Designing a minibinder against a Brachybacterium DUF222 protein

A surface that mixes leucines with charged side chains poses two problems at once: a binder must cover the nonpolar groups, and it must accommodate the charges beside them. The largely helical site on this DUF222 domain-containing protein from Brachybacterium presented that mixture.

Target sequence: MEFPDIMEAFLLDPTPETRRPLRAAILGDRTFDPRIALREQLGEAPSPQAVLGTIGARMPGLFLSPQAHGLLARAHQALGQESDAERERKLSLLALHEIEDSGTGTVDSPLEVLRVQDEYDHLQATRRRSTAQRLHRTDEGEVDVHTLEDGTELWFCLLWRSPAFV

Starting minibinder: MTREELAQYVRDLMASLEAIYQRLTNGDATQELFREYQEVHMALFLIFARTLLGPLVSKELDDEMEDTWGESDAFMGQWKSAH

The predicted pose of the binder on its target:
């Protein structure tokens, strides 16, 4: 099944049964990079065309990246492409939702992420600040644990290291 | 369901979400009420996700739904974090 068909099935009926193929297609695609650093790759003051080209070349690997869609939305807006900008803002919200809905952020129910940047996108969206971060490895996968400013912890399951959670 | 029926359903969902939000933030912070909020939020999500496949009701209502649902999603994250 091609990625557009997988994406459409999810958007029509977003359930675990449609989410799992979507996540698998992203994780298995050659454009997938769990350590992508878009701000570094784009540099200072990138043109809108550079943003579109750089991120477009990495789809569908970036499909559920809130940052990627946020950058695309701003690039389309700068080019006067309002319909495309609106679509990208919606996709950024969808990508944030997929993290938020994946768990409670506790040891028993970690939030599930497709790339390191997703952790920071979530923190920013929820207005929280990490003061320390540590990696935990288990037989079943890997988990990033953030200590927040208020002293509580936020647990993230790294899906590219934790296939049982996909 | 007609376009008009869907538009009314969307407005009803948004009104329910606001009403429950007001209760949650004004002293009725229970898990049962939060589950009710989550159910309404998810119902609106299903409609929101379909707008990515094309316009559903009107541009004005689609835009209101996006704003409302997006704010609701951020609130959900903040609520869960308050445990």
């Amino acid at each position: 099944m091609e990625f557009p068909d997988i994406m459409e099935a999810f958007l029509l009926d977003p359930t675990p049964e449609t989410r799992r193929p979507l996540r698998a297609a992203i994780l298995g695609d050659r454009t997938f990079d769990p350590r992508i650093a878009l701000r570094e790759q784009l540099g200072e003051a990138p043109s809108p065309q550079a943003v579109l080209g750089t991120i477009g070349a990495r789809m569908p690997g970036l499909f559920l990246s809130p940052q990627a869609h946020g950058l695309l939305a701003r690039a389309h807006q700068a080019l006067g492409q309002e319909s495309d900008a609106e679509r990208e803002r919606k996709l950024s919200l969808l990508a944030l939702h997929e993290i938020e809905d994946s768990g409670t952020g506790t040891v028993d129910s970690p939030l599930e992420v497709l790339r390191v940047q997703d952790e920071y996108d979530h923190l920013q969206a929820t207005r929280r600040r990490s003061t320390a971060q540590r990696l935990h490895r288990t037989d079943e996968g890997e988990v990033d644990v953030h200590t927040l400013e208020d002293g509580t912890e936020l647990w993230f399951c790294l899906l590219w290291r934790s296939p049982a959670f996909v | 369901m007609t376009r008009e029926e869907l538009a009314q359903y969307v407005r009803d969902l948004m009104a329910s979400l606001e009403a429950i939000y007001q209760r949650l933030t004004n002293g009725d912070a229970t898990q049962e009420l939060f589950r009710e909020y989550q159910e309404v939020h998810m119902a609106l999500f299903l409609i929101f996700a379909r707008t990515l496949l094309g316009p559903l009701v009107s541009k004005e209502l689609d835009d209101e739904m996006e704003d409302t649902w997006g704010e609701s999603d951020a609130f959900m994250g903040q609520w869960k974090s308050a445990h």

All structures and binding effects described here came from computation rather than measurement. Each round made one or more substitutions in the parent, meaning the best design up to that point. Substitutions always refer to the binder.

1. L52D replaced a leucine in binder helix 2 that lay against target L11, K90 and L91. The predicted call was a large reduction in binding. The variant could not be placed reliably on the target, probably because a carboxylate is costly to strip of water and bury beside leucines. The parent was kept.

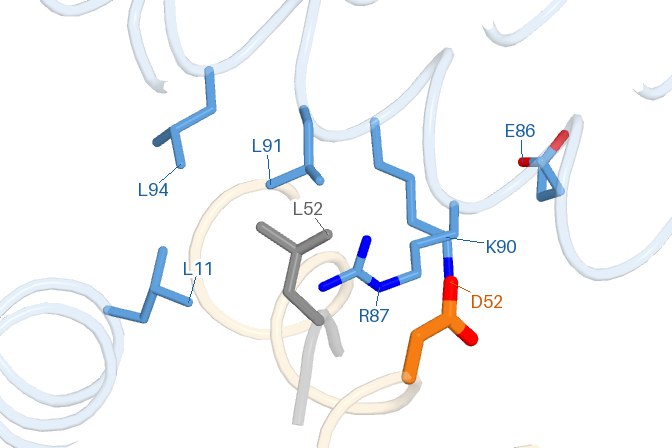
L52D is shown near target L11, R87, K90 and L91, with the old side chain gray, the new one orange and target residues blue. Dashes in these pictures mark polar contacts in a single prediction; the text goes by what most predictions agree on, which may be fewer bonds.

2. D62E lengthened an aspartate in binder helix 3 that had no lasting contact with the target. Against the parent, the variant won on predicted affinity and was carried forward. Binder E62 formed a salt bridge with target K90. The extra methylene apparently supplied enough reach for this pairing to outweigh a close approach to the negative target E86.

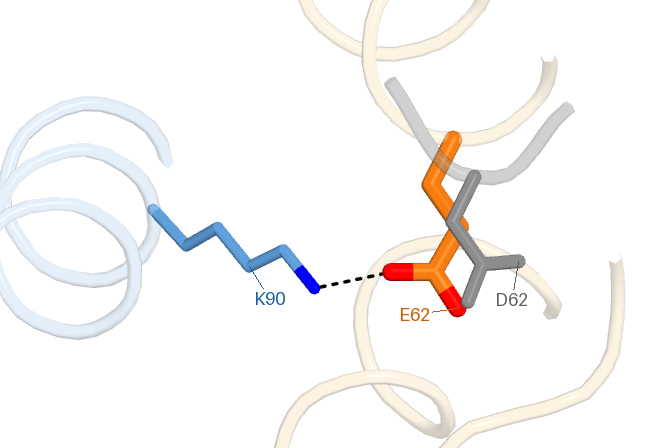
D62E is shown beside target K90.

3. L52I+S81T changed the leucine that touched target L11, R87, K90 and L91, along with a helix 3 serine hydrogen-bonded to target R128. The computed call was far worse, and the pair was dropped. No dependable binding arrangement emerged. Both new residues branch close to the backbone, which can disturb helices and their packing, but neither was tested alone.

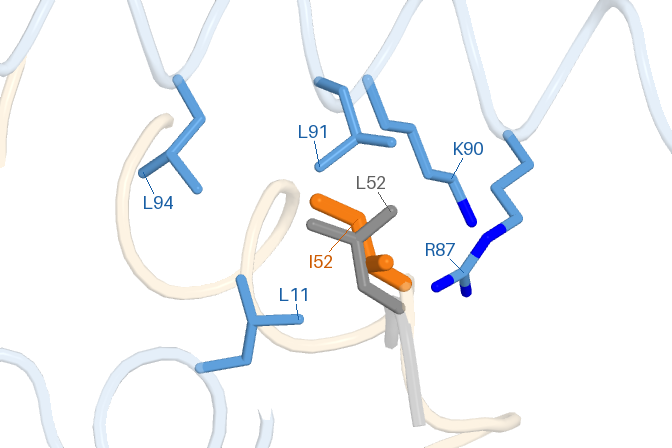
L52I is shown among target L11, R87, K90, L91 and L94.

4. R50W replaced a helix 2 arginine that rested on target L12 and hydrogen-bonded to its backbone. Binding was predicted to fall sharply, so the parent stayed. The variant's placement was uncertain. A rigid, bulky indole may have fitted poorly where a flexible, charged side chain had been.

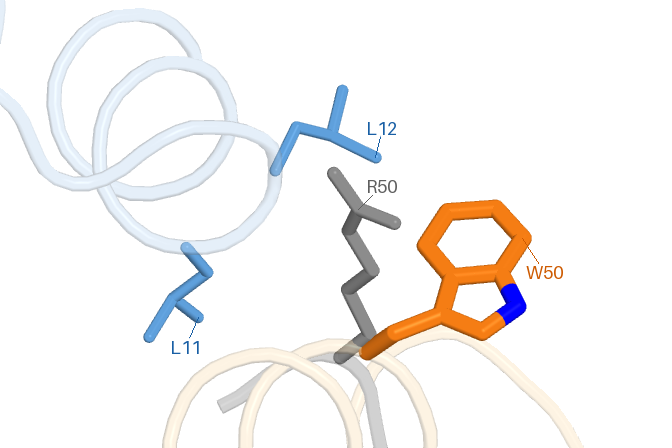
R50W is shown near target L11 and L12, with the variant overlaid on the parent's pose.

5. L46K+F48Y altered two helix 2 residues: the leucine touched target P14, and the phenylalanine lay across target K90, L93 and L94. The variant lost to the parent on predicted affinity and was set aside. Binder K46 still met P14, while Y48 kept K90 and L93 but not L94. Binder A49 also left target L11, although binder E66 gained a salt bridge with target R89. The added hydroxyl may have shifted the packing, but this round alone could not separate the substitutions.

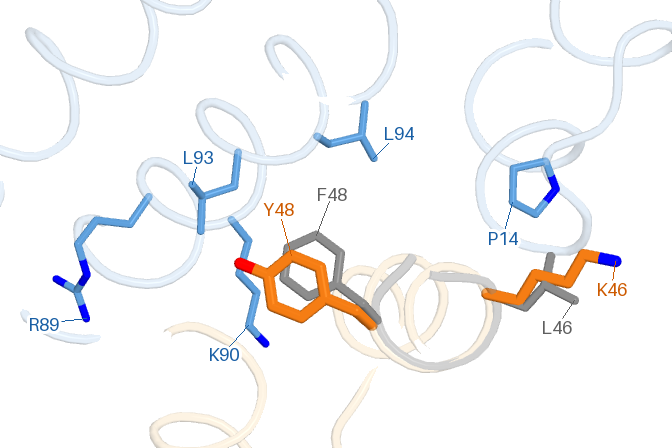
L46K+F48Y is shown with target P14, R89, K90, L93 and L94.

6. E62R reversed the charge of the helix 3 glutamate that paired with target K90 near target E86. The modelled call was far worse, and the glutamate stayed. No reliable complex was obtained. Arginine could in principle have paired with E86, but replacing attraction to K90 with repulsion probably mattered more.

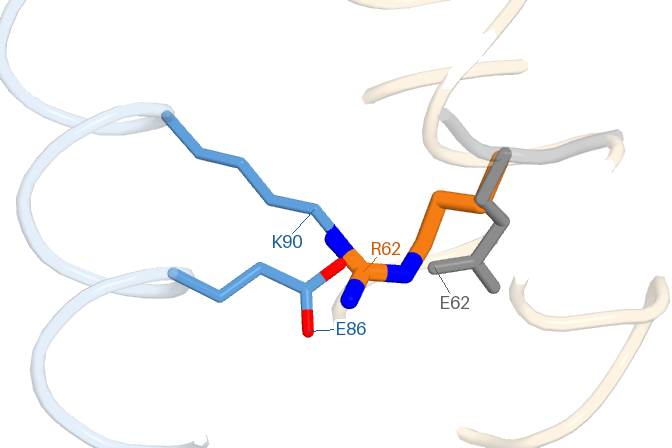
E62R is shown near target E86 and K90, with the variant superimposed on the parent's pose.

7. E62V put a small nonpolar residue in place of that same partner of target K90. The prediction was a large loss of binding, leaving the parent unchanged. The variant had no well-defined position on the target. Losing the salt bridge was probably only part of the cause, since the original aspartate had lacked it too. Valine also removed the negative charge and tends to suit helices poorly.

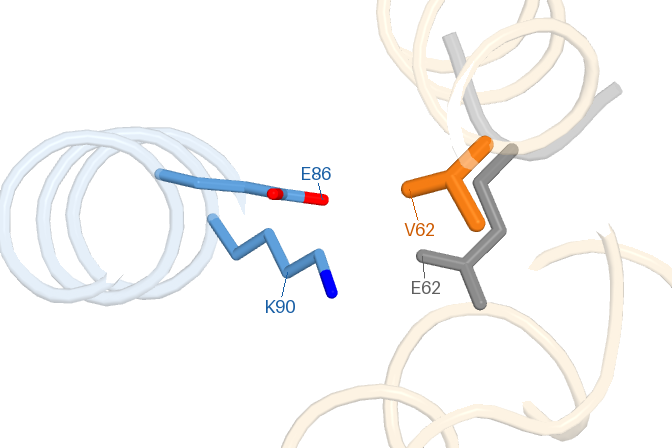
E62V is shown beside target E86 and K90.

8. E66Y replaced a helix 3 glutamate that touched target L93 and sat near the like charge of target E86. The variant roughly tied with the parent on predicted affinity and was not adopted. The tyrosine leaned on target K90 and hydrogen-bonded to it, while binder T51 lost its own bond to that lysine. The gain and loss may have cancelled.

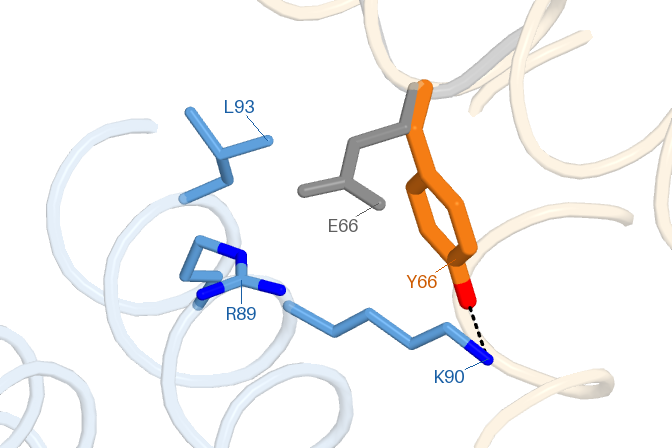
E66Y is shown with target R89, K90 and L93.

9. F45Q exchanged a helix 2 phenylalanine, nestled against target P14, L94 and H97, for a polar amide. The computed call was far worse, and the phenylalanine was retained. The bound arrangement became uncertain. Glutamine presumably could not replace the broad nonpolar face that spanned those target residues.

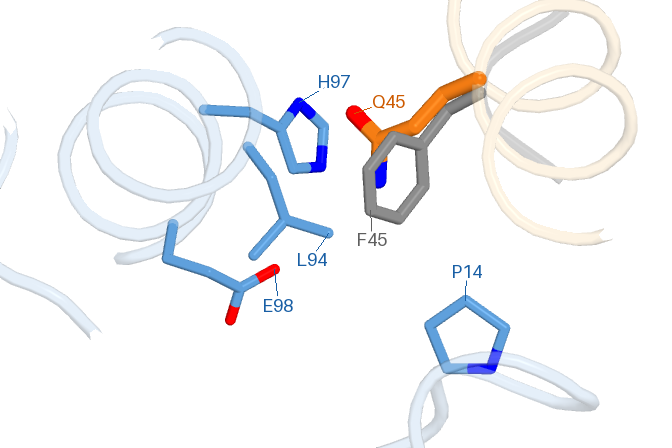
F45Q is shown near target P14, L94, H97 and E98, with the variant overlaid on the parent's pose.

10. L46K, now alone, changed the helix 2 leucine beside target P14. It was predicted to enhance binding, and the variant became the parent. Lysine kept the P14 contact, while binder F48 lost touch with target L94, so the contacts did not explain the gain. The result did point to F48Y as the likely liability in round 5, for some reason beyond the loss of L94.

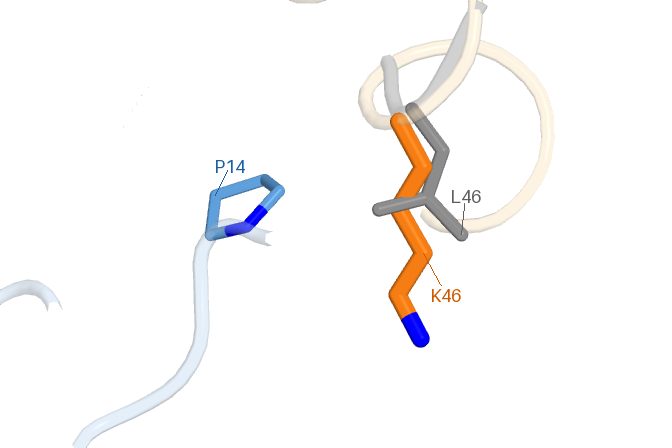
L46K is shown beside target P14.

11. D63R+D73I replaced two helix 3 aspartates. The first sat near the negative target E86; the second hydrogen-bonded to target H97 and also touched target E100. The variant beat the parent on predicted affinity, and both substitutions were carried forward. Binder I73 covered target L96, H97 and E100, while R63 approached the positive target R89. Binder E66 and E71 gained salt bridges with target R89 and R127, respectively, and E66 no longer crowded target E86. The binder G77 backbone gained a hydrogen bond to target R128, while binder R50 lost its bond to target L12. Less repulsion between acids and more nonpolar packing plausibly helped, though neither substitution could be credited separately.

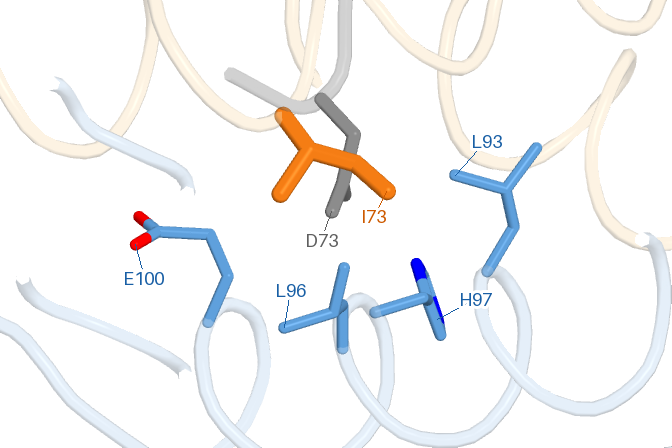
D73I is shown among target L93, L96, H97 and E100.

12. E71D shortened the helix 3 glutamate that paired with target R127. The predicted call was no real difference, and the parent stood. Aspartate made no persistent target contact, while binder R50 regained its hydrogen bond to the target L12 backbone. Either the salt bridge was worth little or the restored bond offset its loss.

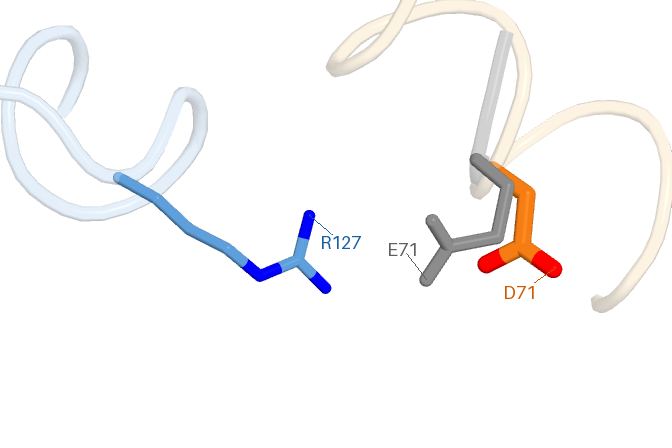
E71D is shown near target R127.

13. F48R+L53F changed the helix 2 phenylalanine lying on target K90 and L93, and the nearby leucine touching target E8, L11 and L12. Predicted binding dropped greatly, and neither substitution was kept. Binder F53 retained the leucine's neighbours, but R48 touched only K90, and binder A49 lost target L11. Placing a positive charge beside lysine while uncovering L93 was a plausible cause, although the larger ring at position 53 could also have contributed.

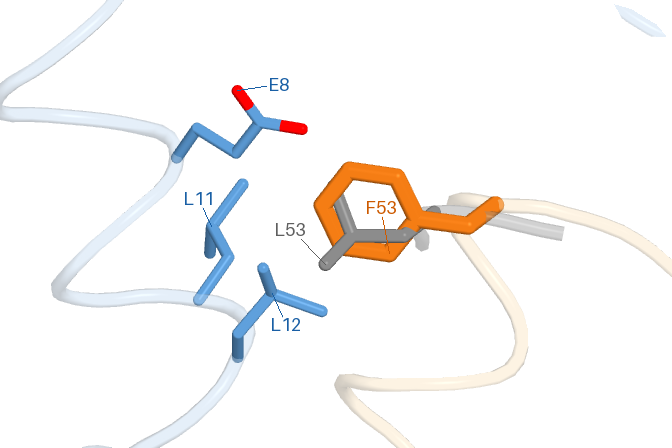
L53F is shown with target E8, L11 and L12.

14. A74I+K80A changed two helix 3 residues. The alanine grazed target A125, T126 and R127. The lysine formed a salt bridge with target E100, hydrogen-bonded to the backbones of target E100 and G103, and touched target T104. The variant was about level with the parent on predicted affinity and was not carried forward. Binder I74 still only skimmed the target, A80 merely brushed T104, and binder E71 lost its bridge to R127. These polar contacts may have offered little advantage over contact with water, though compensation between the substitutions remained possible.

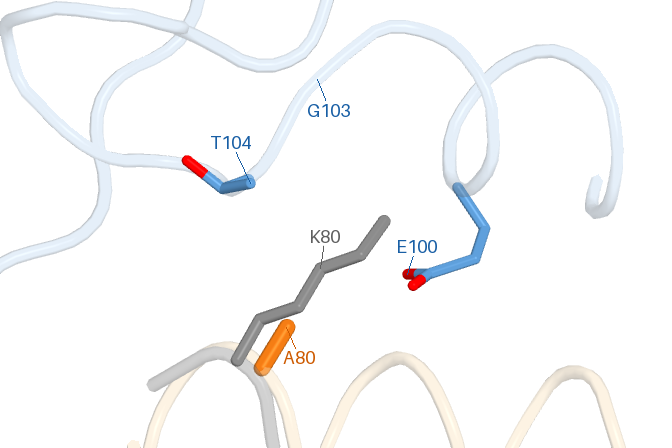
K80A is shown near target E100, G103 and T104.

15. L52M replaced the helix 2 leucine that sat against target L11, K90 and L91 and made a backbone hydrogen bond to target R87. The computed call was essentially no difference, so leucine stayed. Methionine preserved those contacts and added packing against R87. Its flexible nonpolar chain probably filled the space about as well as leucine did.

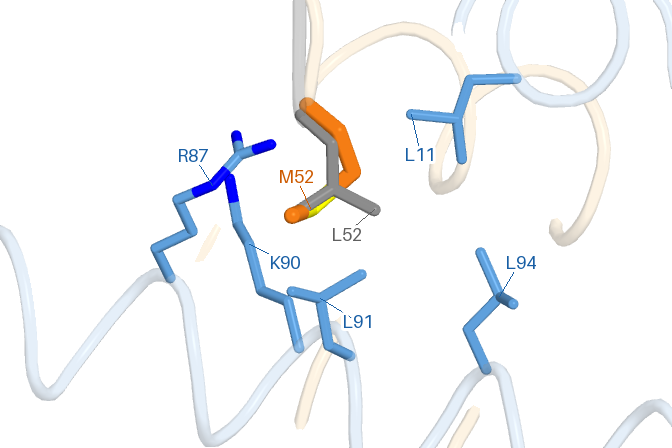
L52M is shown among target L11, R87, K90, L91 and L94.

The best design overall came from round 11 and carried L46K+D62E+D63R+D73I. It was predicted to bind far better than the start, with a confidently modelled interface.

Final sequence: MTREELAQYVRDLMASLEAIYQRLTNGDATQELFREYQEVHMALFKIFARTLLGPLVSKELEREMEDTWGESIAFMGQWKSAH

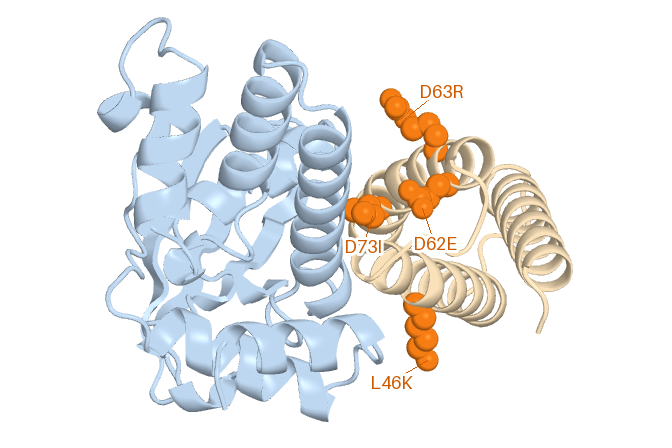
The whole final complex is shown with the target pale blue, the binder pale orange and side chains that differ from the start as orange spheres.

The predictions favored a nonpolar core on binder helix 2: phenylalanine at 45 against target P14, L94 and H97, and leucine or methionine at 52 against target L11, K90 and L91. Phenylalanine at 48 also appeared preferable, although it was changed only in paired substitutions. Beside this core, lysine was favored over leucine at 46, and arginine over tryptophan at 50.

On binder helix 3, they favored glutamate at 62 to reach target K90, and arginine at 63 together with isoleucine at 73, the latter covering target L96 and H97. Binder positions 66, 71, 74 and 80 tolerated the substitutions tried. The changes to avoid, on these predictions, were polar or charged replacements in the nonpolar core, a bulky aromatic at 50, and loss of the acid at 62.